Side-chain replacements in a minibinder for a DUF971 protein

The target was a DUF971 domain-containing protein from Ilumatobacter sp., possibly one domain of it: MTDPRGAVPQVVDIELDRASELRVSYDDGVVCTFPLLPLRLACPCATCRSRREADQLPYGGDSVTADGAELQGNWGISITWSDGHSTGIYPWTHLRSWWDSGLD

The starting design was an 81-residue minibinder: QQKLKPFPGFRKFMKKIRRELLKAKSKKDIKRIARKIYKEDIKNFRKKGGKMEYSKEAEEMFVDFVMYNFSDVVEYVEKNN

Computed backbone of the complex, before any changes:
Amino acid sequence: MTDPRGAVPQVVDIELDRASELRVSYDDGVVCTFPLLPLRLACPCATCRSRREADQLPYGGDSVTADGAELQGNWGISITWSDGHSTGIYPWTHLRSWWDSGLD
Amino acid sequence: QQKLKPFPGFRKFMKKIRRELLKAKSKKDIKRIARKIYKEDIKNFRKKGGKMEYSKEAEEMFVDFVMYNFSDVVEYVEKNN
């Protein structure tokens, strides 16, 4: 969870490989690499959360690519997916927590 | 390939959120404050030439982000009010 004394890592670099992965680098030296299909399946938007809660896949394809990404204010990133989905915002803290947990 | 440059003020933003949430008197207040901060963030982003637009869904995801990342403050406010 959030530590009030600067323990929250600052993102310093973001690179999207539209065919394969999102790479996020933090100022503590950690580089996180998120393969696109797991990232799409983890989309935090309300529709995708509802599907996961109902034991349904948010996306049924065997692969997915990304058309692009946009920063969402100071707190996250959105991705426009090849299936047309674009509504999820991935907070920098949730991406880091997911990486630290081993992407499980 | 797309490369993005993040805003450097994330830690300052998180500290601001914590400071404002500590003024809350209830969980409903916490959510109200979170929504206010989201709208202010959009305004500040636009003033600096950004193209971020208001979205009710994005606002709700921001509220979720706040509730998740500041659960210690949520508990404190509820316990002391």
């Amino acid at each position: 969870m959030t530590d009030p004394r600067g323990a929250v890592p600052q993102v310093v670099d973001i690179e999207l490989d539209r065919a394969s992965e999102l790479r996020v680098s933090y100022d503590d030296g950690v580089v996180c690499t998120f393969p696109l299909l797991p990232l799409r399946l983890a989309c935090p938007c309300a529709t995708c959360r509802s599907r996961r809660e109902a034991d349904q896949l948010p996306y049924g394809g065997d692969s997915v690519t990304a058309d692009g990404a946009e920063l969402q204010g100071n707190w996250g990133i959105s991705i426009t997916w090849s299936d047309g989905h674009s509504t999820g915002i991935y907070p920098w803290t949730h991406l880091r927590s997911w990486w630290d947990s081993g992407l499980d | 390939q797309q490369k993005l440059k993040p805003f450097p003020g994330f830690r300052k933003f998180m500290k601001k959120i914590r400071r404002e949430l500590l003024k809350a008197k209830s969980k409903k207040d916490i959510k109200r404050i979170a929504r206010k901060i989201y709208k202010e963030d959009i305004k500040n982003f636009r003033k600096k030439g950004g193209k971020m637009e208001y979205s009710k869904e994005a606002e709700e995801m921001f509220v979720d982000f706040v509730m998740y990342n500041f659960s210690d403050v949520v508990e404190y406010v509820e316990k002391n009010n």

The binder's short N-terminal strand paired with the target strand at I14 and L16, beside acidic D13, E15 and D17. Its three helices covered the target's N74 and W75, the stretch from T87 to H94, and the patch around C45 and R49. All structures were modeled, so every binding effect is a prediction, not a measurement. Each mutant was compared with the reference, the best design up to that point.

S to Y at position 71 left predicted affinity about unchanged. Neither side chain at this spot in the binder's third helix made steady contact with the target. The starting design remained the reference.

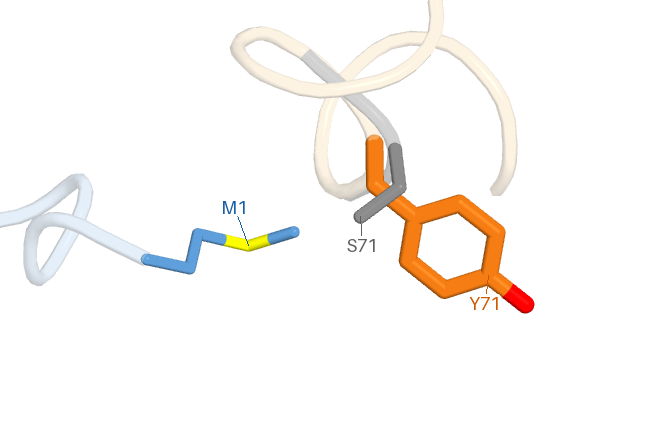
S to Y at position 71 near target M1, with the old side chain gray, the new one orange and target residues blue. The close-ups each come from a single predicted structure, whose polar contacts are dashed; only those that persist from model to model count as bonds in the text.

K to I at position 3, with F to W at position 62, was predicted to bind more weakly. The lysine on the binder's strand had formed a salt bridge with target D13, whereas isoleucine only grazed target I14 and E15. Both rings at 62 rested on target W75. The lost charge pair was a plausible cause, though the replacements were not tested separately.

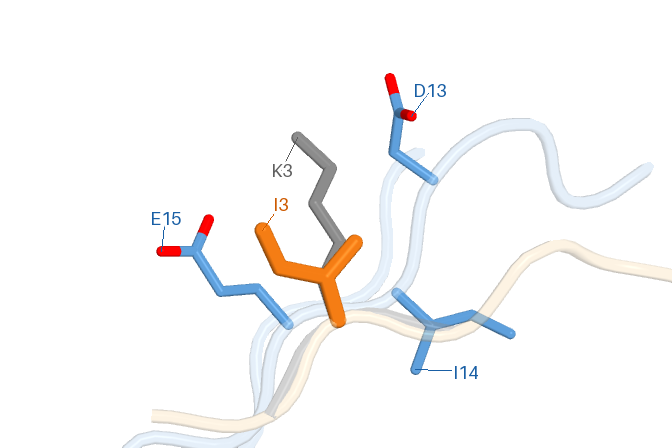
K to I at position 3, with target D13, I14 and E15.

With M to T at position 14 and E to Y at position 57, predicted affinity fell sharply. Position 14, in the first helix, hardly reached the target either way. In the third helix, tyrosine packed on target T87, which glutamate had only brushed. These small contact changes did not explain so large a drop.

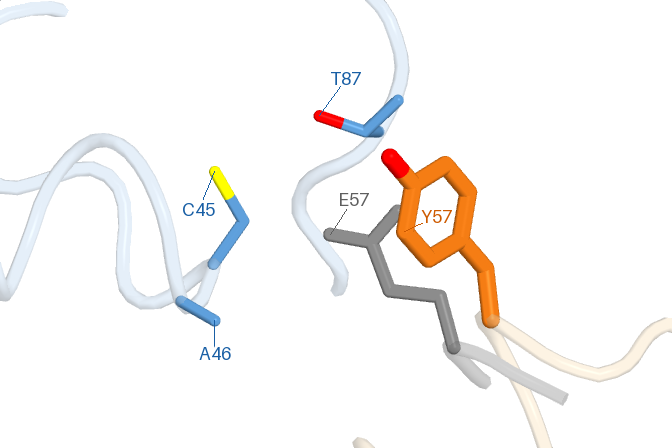
E to Y at position 57, with target C45, A46 and T87.

Q to F at position 2, with A to Y at position 58, was expected to be a much weaker binder. Phenylalanine kept the backbone pairing with target L16 and gained packing, but could not make glutamine's hydrogen bond to the target's A69 backbone. In the third helix, tyrosine pressed on target T87 and I89, where alanine had made little contact. Either ring may have been too bulky.

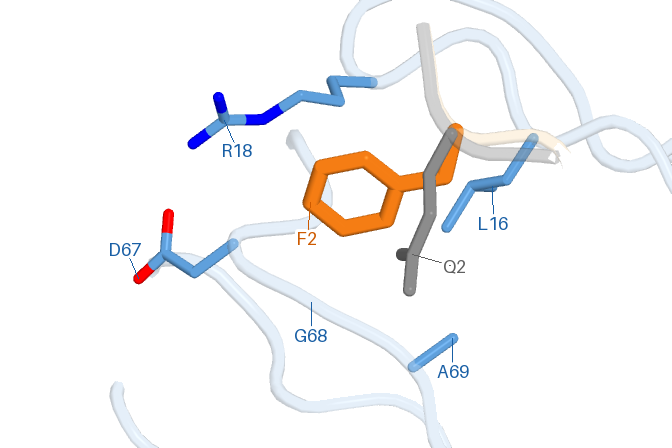
Q to F at position 2, with target L16, R18, D67, G68 and A69.

M to Q at position 61 was predicted to bind more tightly. In the third helix, methionine had packed on target C45, G88 and I89. Glutamine still met C45 and G88 and added hydrogen bonds to the backbone of target T87 and I89. An amide of similar length probably suited this loop because it could satisfy exposed backbone groups. This mutant became the reference.

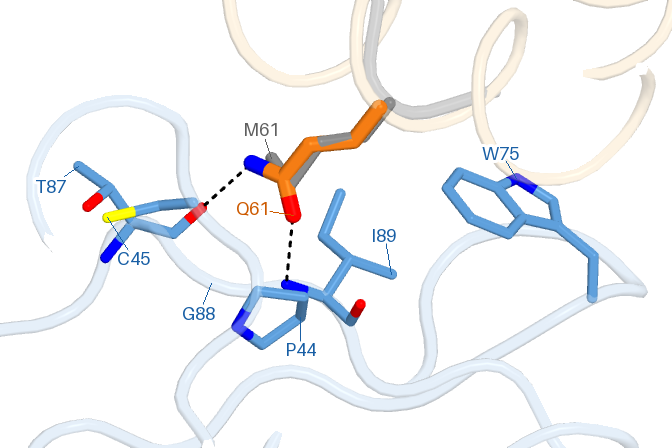
M to Q at position 61, with target P44, C45, W75, T87, G88 and I89.

E to D at position 57 made no real difference to predicted binding. The shorter acid kept a hydrogen bond to the target's A46 backbone that had appeared alongside binder Q61. The glutamate was retained.

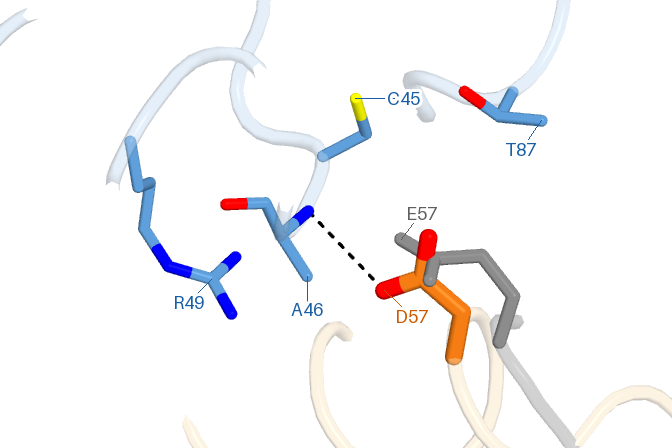
E to D at position 57, with target C45, A46, R49 and T87.

Predicted affinity rose with Q to N at position 1 and P to G at position 8. The terminal glutamine had lain against target D17; asparagine kept that contact and hydrogen-bonded to target E15. Position 8, in the loop after the strand, barely met the target, although glycine may have let the loop settle differently. Binder F10 and R11 gained contacts with target Q10, while binder K3 lost its salt bridge to target D13. Neither replacement could be credited alone, and both entered the reference.

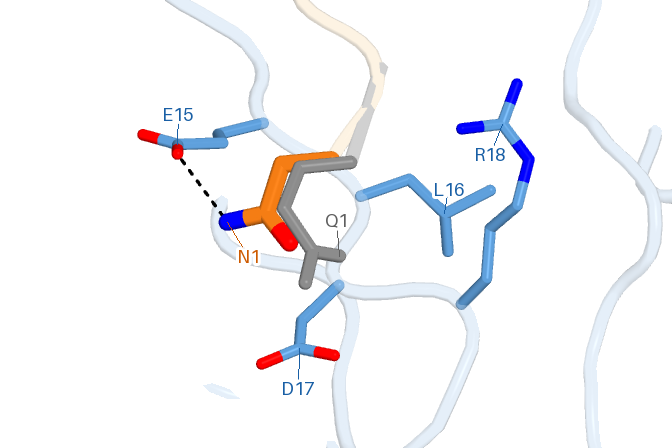
Q to N at position 1, with target E15, L16, D17 and R18.

A mutant with K to E at position 3 and A to T at position 58 was predicted to bind worse. Lysine had rested on target E15, while glutamate put a negative charge near target D13, suggesting repulsion. Threonine added packing on target I89, but its own effect could not be separated.

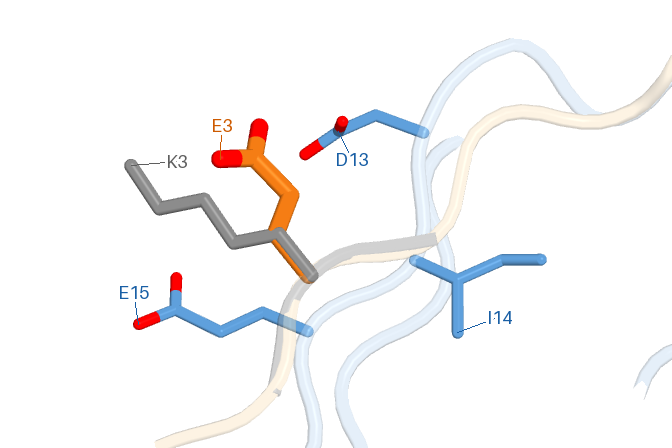
K to E at position 3, with target D13, I14 and E15.

K to R at position 3, with N to D at position 69, was expected to be a stronger binder. Arginine restored the salt bridge to target D13. In the third helix, aspartate kept asparagine's hydrogen bond to target T93 and added one to target H94. Each offered a plausible polar gain, and the pair was carried forward as the reference.

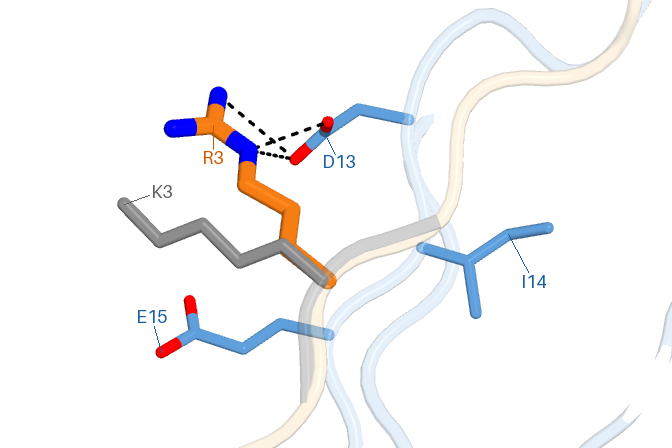
K to R at position 3, with target D13, I14 and E15.

Predicted affinity held about level with D to S at position 72. This third-helix aspartate had only skimmed target P4, and serine made no lasting contact, so little seemed at stake. The reference stayed.

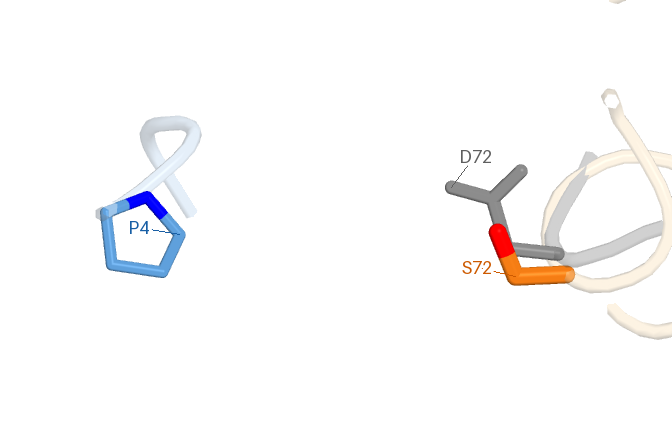
D to S at position 72, with target P4.

R to H at position 3, with R to F at position 11, was predicted to bind more weakly. Histidine exchanged the salt bridge with target D13 for a hydrogen bond and packing. In the first helix, R11 had paired with target D27 and hydrogen-bonded to target V8 and Q10, whereas phenylalanine merely brushed Q10. Removing positive charge opposite these acids probably hurt.

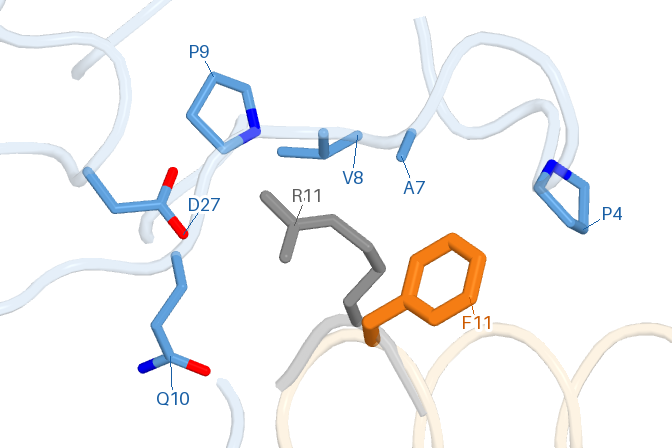
R to F at position 11, with target P4, A7, V8, P9, Q10 and D27.

Predicted affinity fell with A to S at position 58 and F to I at position 65. Serine, like alanine, scarcely touched target W75 and I89. Isoleucine, in the third helix, met target W75 and P91 just as phenylalanine had, and binder Q61 lost contact with target C45. A flat ring may have fitted better, but the contacts did not settle the cause.

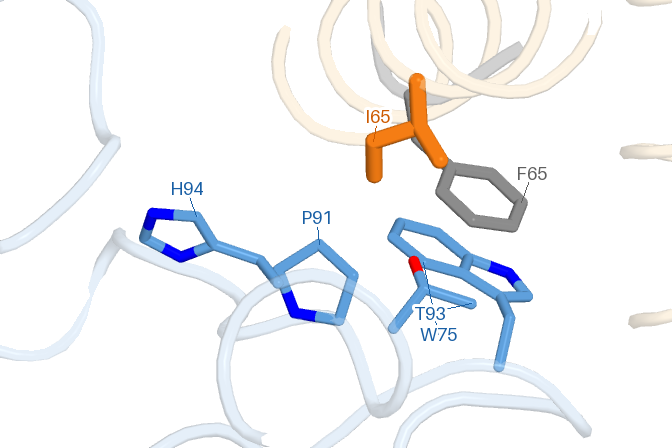
F to I at position 65, with target W75, P91, T93 and H94.

M to L at position 14 was predicted to bind about equally well. Methionine had grazed target T93. Leucine packed on target V8 while binder F10 lost that contact, perhaps an even trade. It was not adopted.

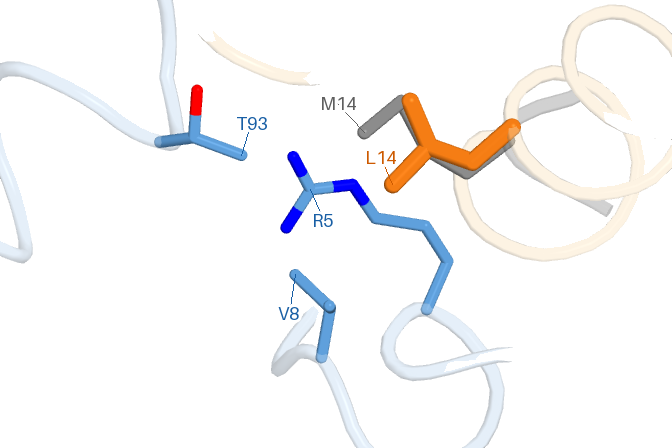
M to L at position 14, with target R5, V8 and T93.

L to H at position 4 also left predicted binding much the same. Histidine preserved the strand's backbone pairing with target I14 and its packing on target I14 and L71. It gave up packing on target A69 and E70 but hydrogen-bonded to the A69 backbone, which may have compensated. Leucine stayed in the reference.

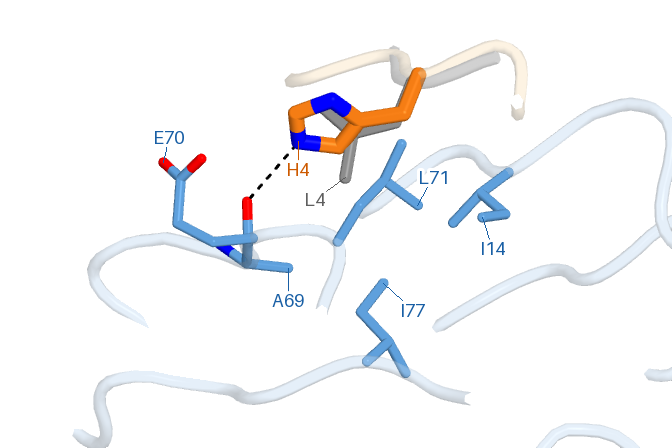
L to H at position 4, with target I14, A69, E70, L71 and I77.

F to V at position 45, with D to S at position 69, was expected to be a weaker binder. The second-helix phenylalanine had covered target L71 and G73, while valine barely reached G73. Serine kept the hydrogen bond to target T93 but lost the one to H94. Both smaller side chains gave something up, and either could have been responsible.

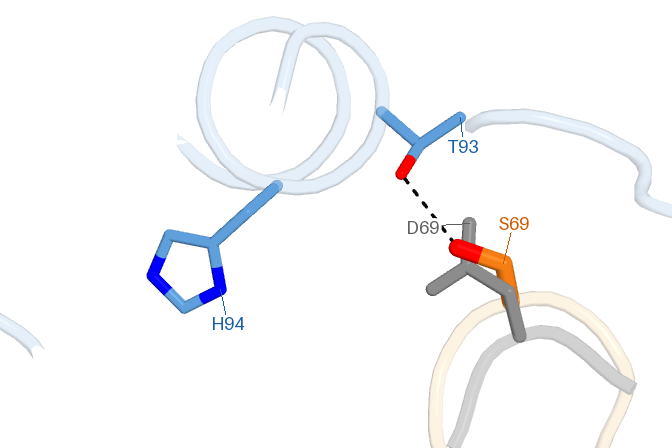
D to S at position 69, with target T93 and H94.

Q to L at position 2, with E to R at position 57, was predicted to bind worse. Leucine kept the pairing with target L16 and packed nearby but, like phenylalanine earlier, lost the hydrogen bond to the target's A69 backbone. Arginine lay on target T87 as glutamate had, though reversing the charge in the region of target R49 may also have cost something.

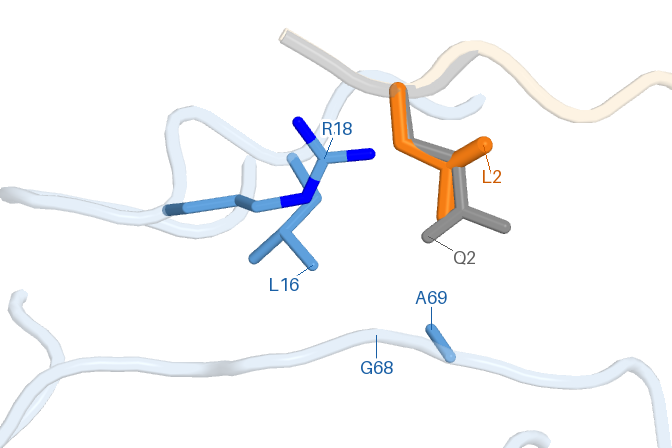
Q to L at position 2, with target L16, R18, G68 and A69.

The best design overall carried Q to N at position 1, K to R at position 3, P to G at position 8, M to Q at position 61 and N to D at position 69. It was predicted to bind far better than the start, with a confidently modeled interface: NQRLKPFGGFRKFMKKIRRELLKAKSKKDIKRIARKIYKEDIKNFRKKGGKMEYSKEAEEQFVDFVMYDFSDVVEYVEKNN

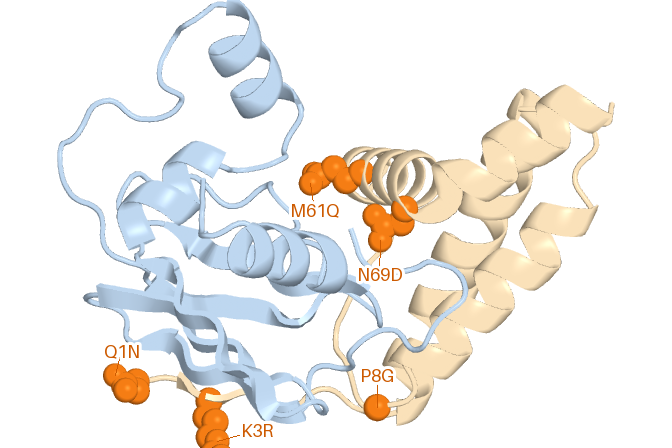
The final complex, with the target pale blue, the binder pale orange and side chains that differ from the start as orange spheres.

For this target, the predictions favored a binder strand paired with target I14 and L16, with leucine or histidine at position 4. They favored arginines at binder positions 3 and 11, facing target D13 and D27. Polar side chains suited the target's exposed backbone: glutamine at 2 for A69 and, in the only gain traced to a single replacement, glutamine at 61 for T87 and I89. Asparagine at 1, glycine at 8 and aspartate at 69 were favored only as members of pairs. The modeled packing came largely from binder F10, F62 and F65 around target W75, and from binder F45 over target L71 and G73.

The predictions argued against acidic or greasy side chains at binder position 3, hydrophobic ones at 2 and 11, tyrosine or arginine at 57, enlarging 58, and shrinking 45, 65 or 69, although all of that evidence came from double replacements. The single replacements tried at peripheral positions 14, 71 and 72 offered no predicted gain.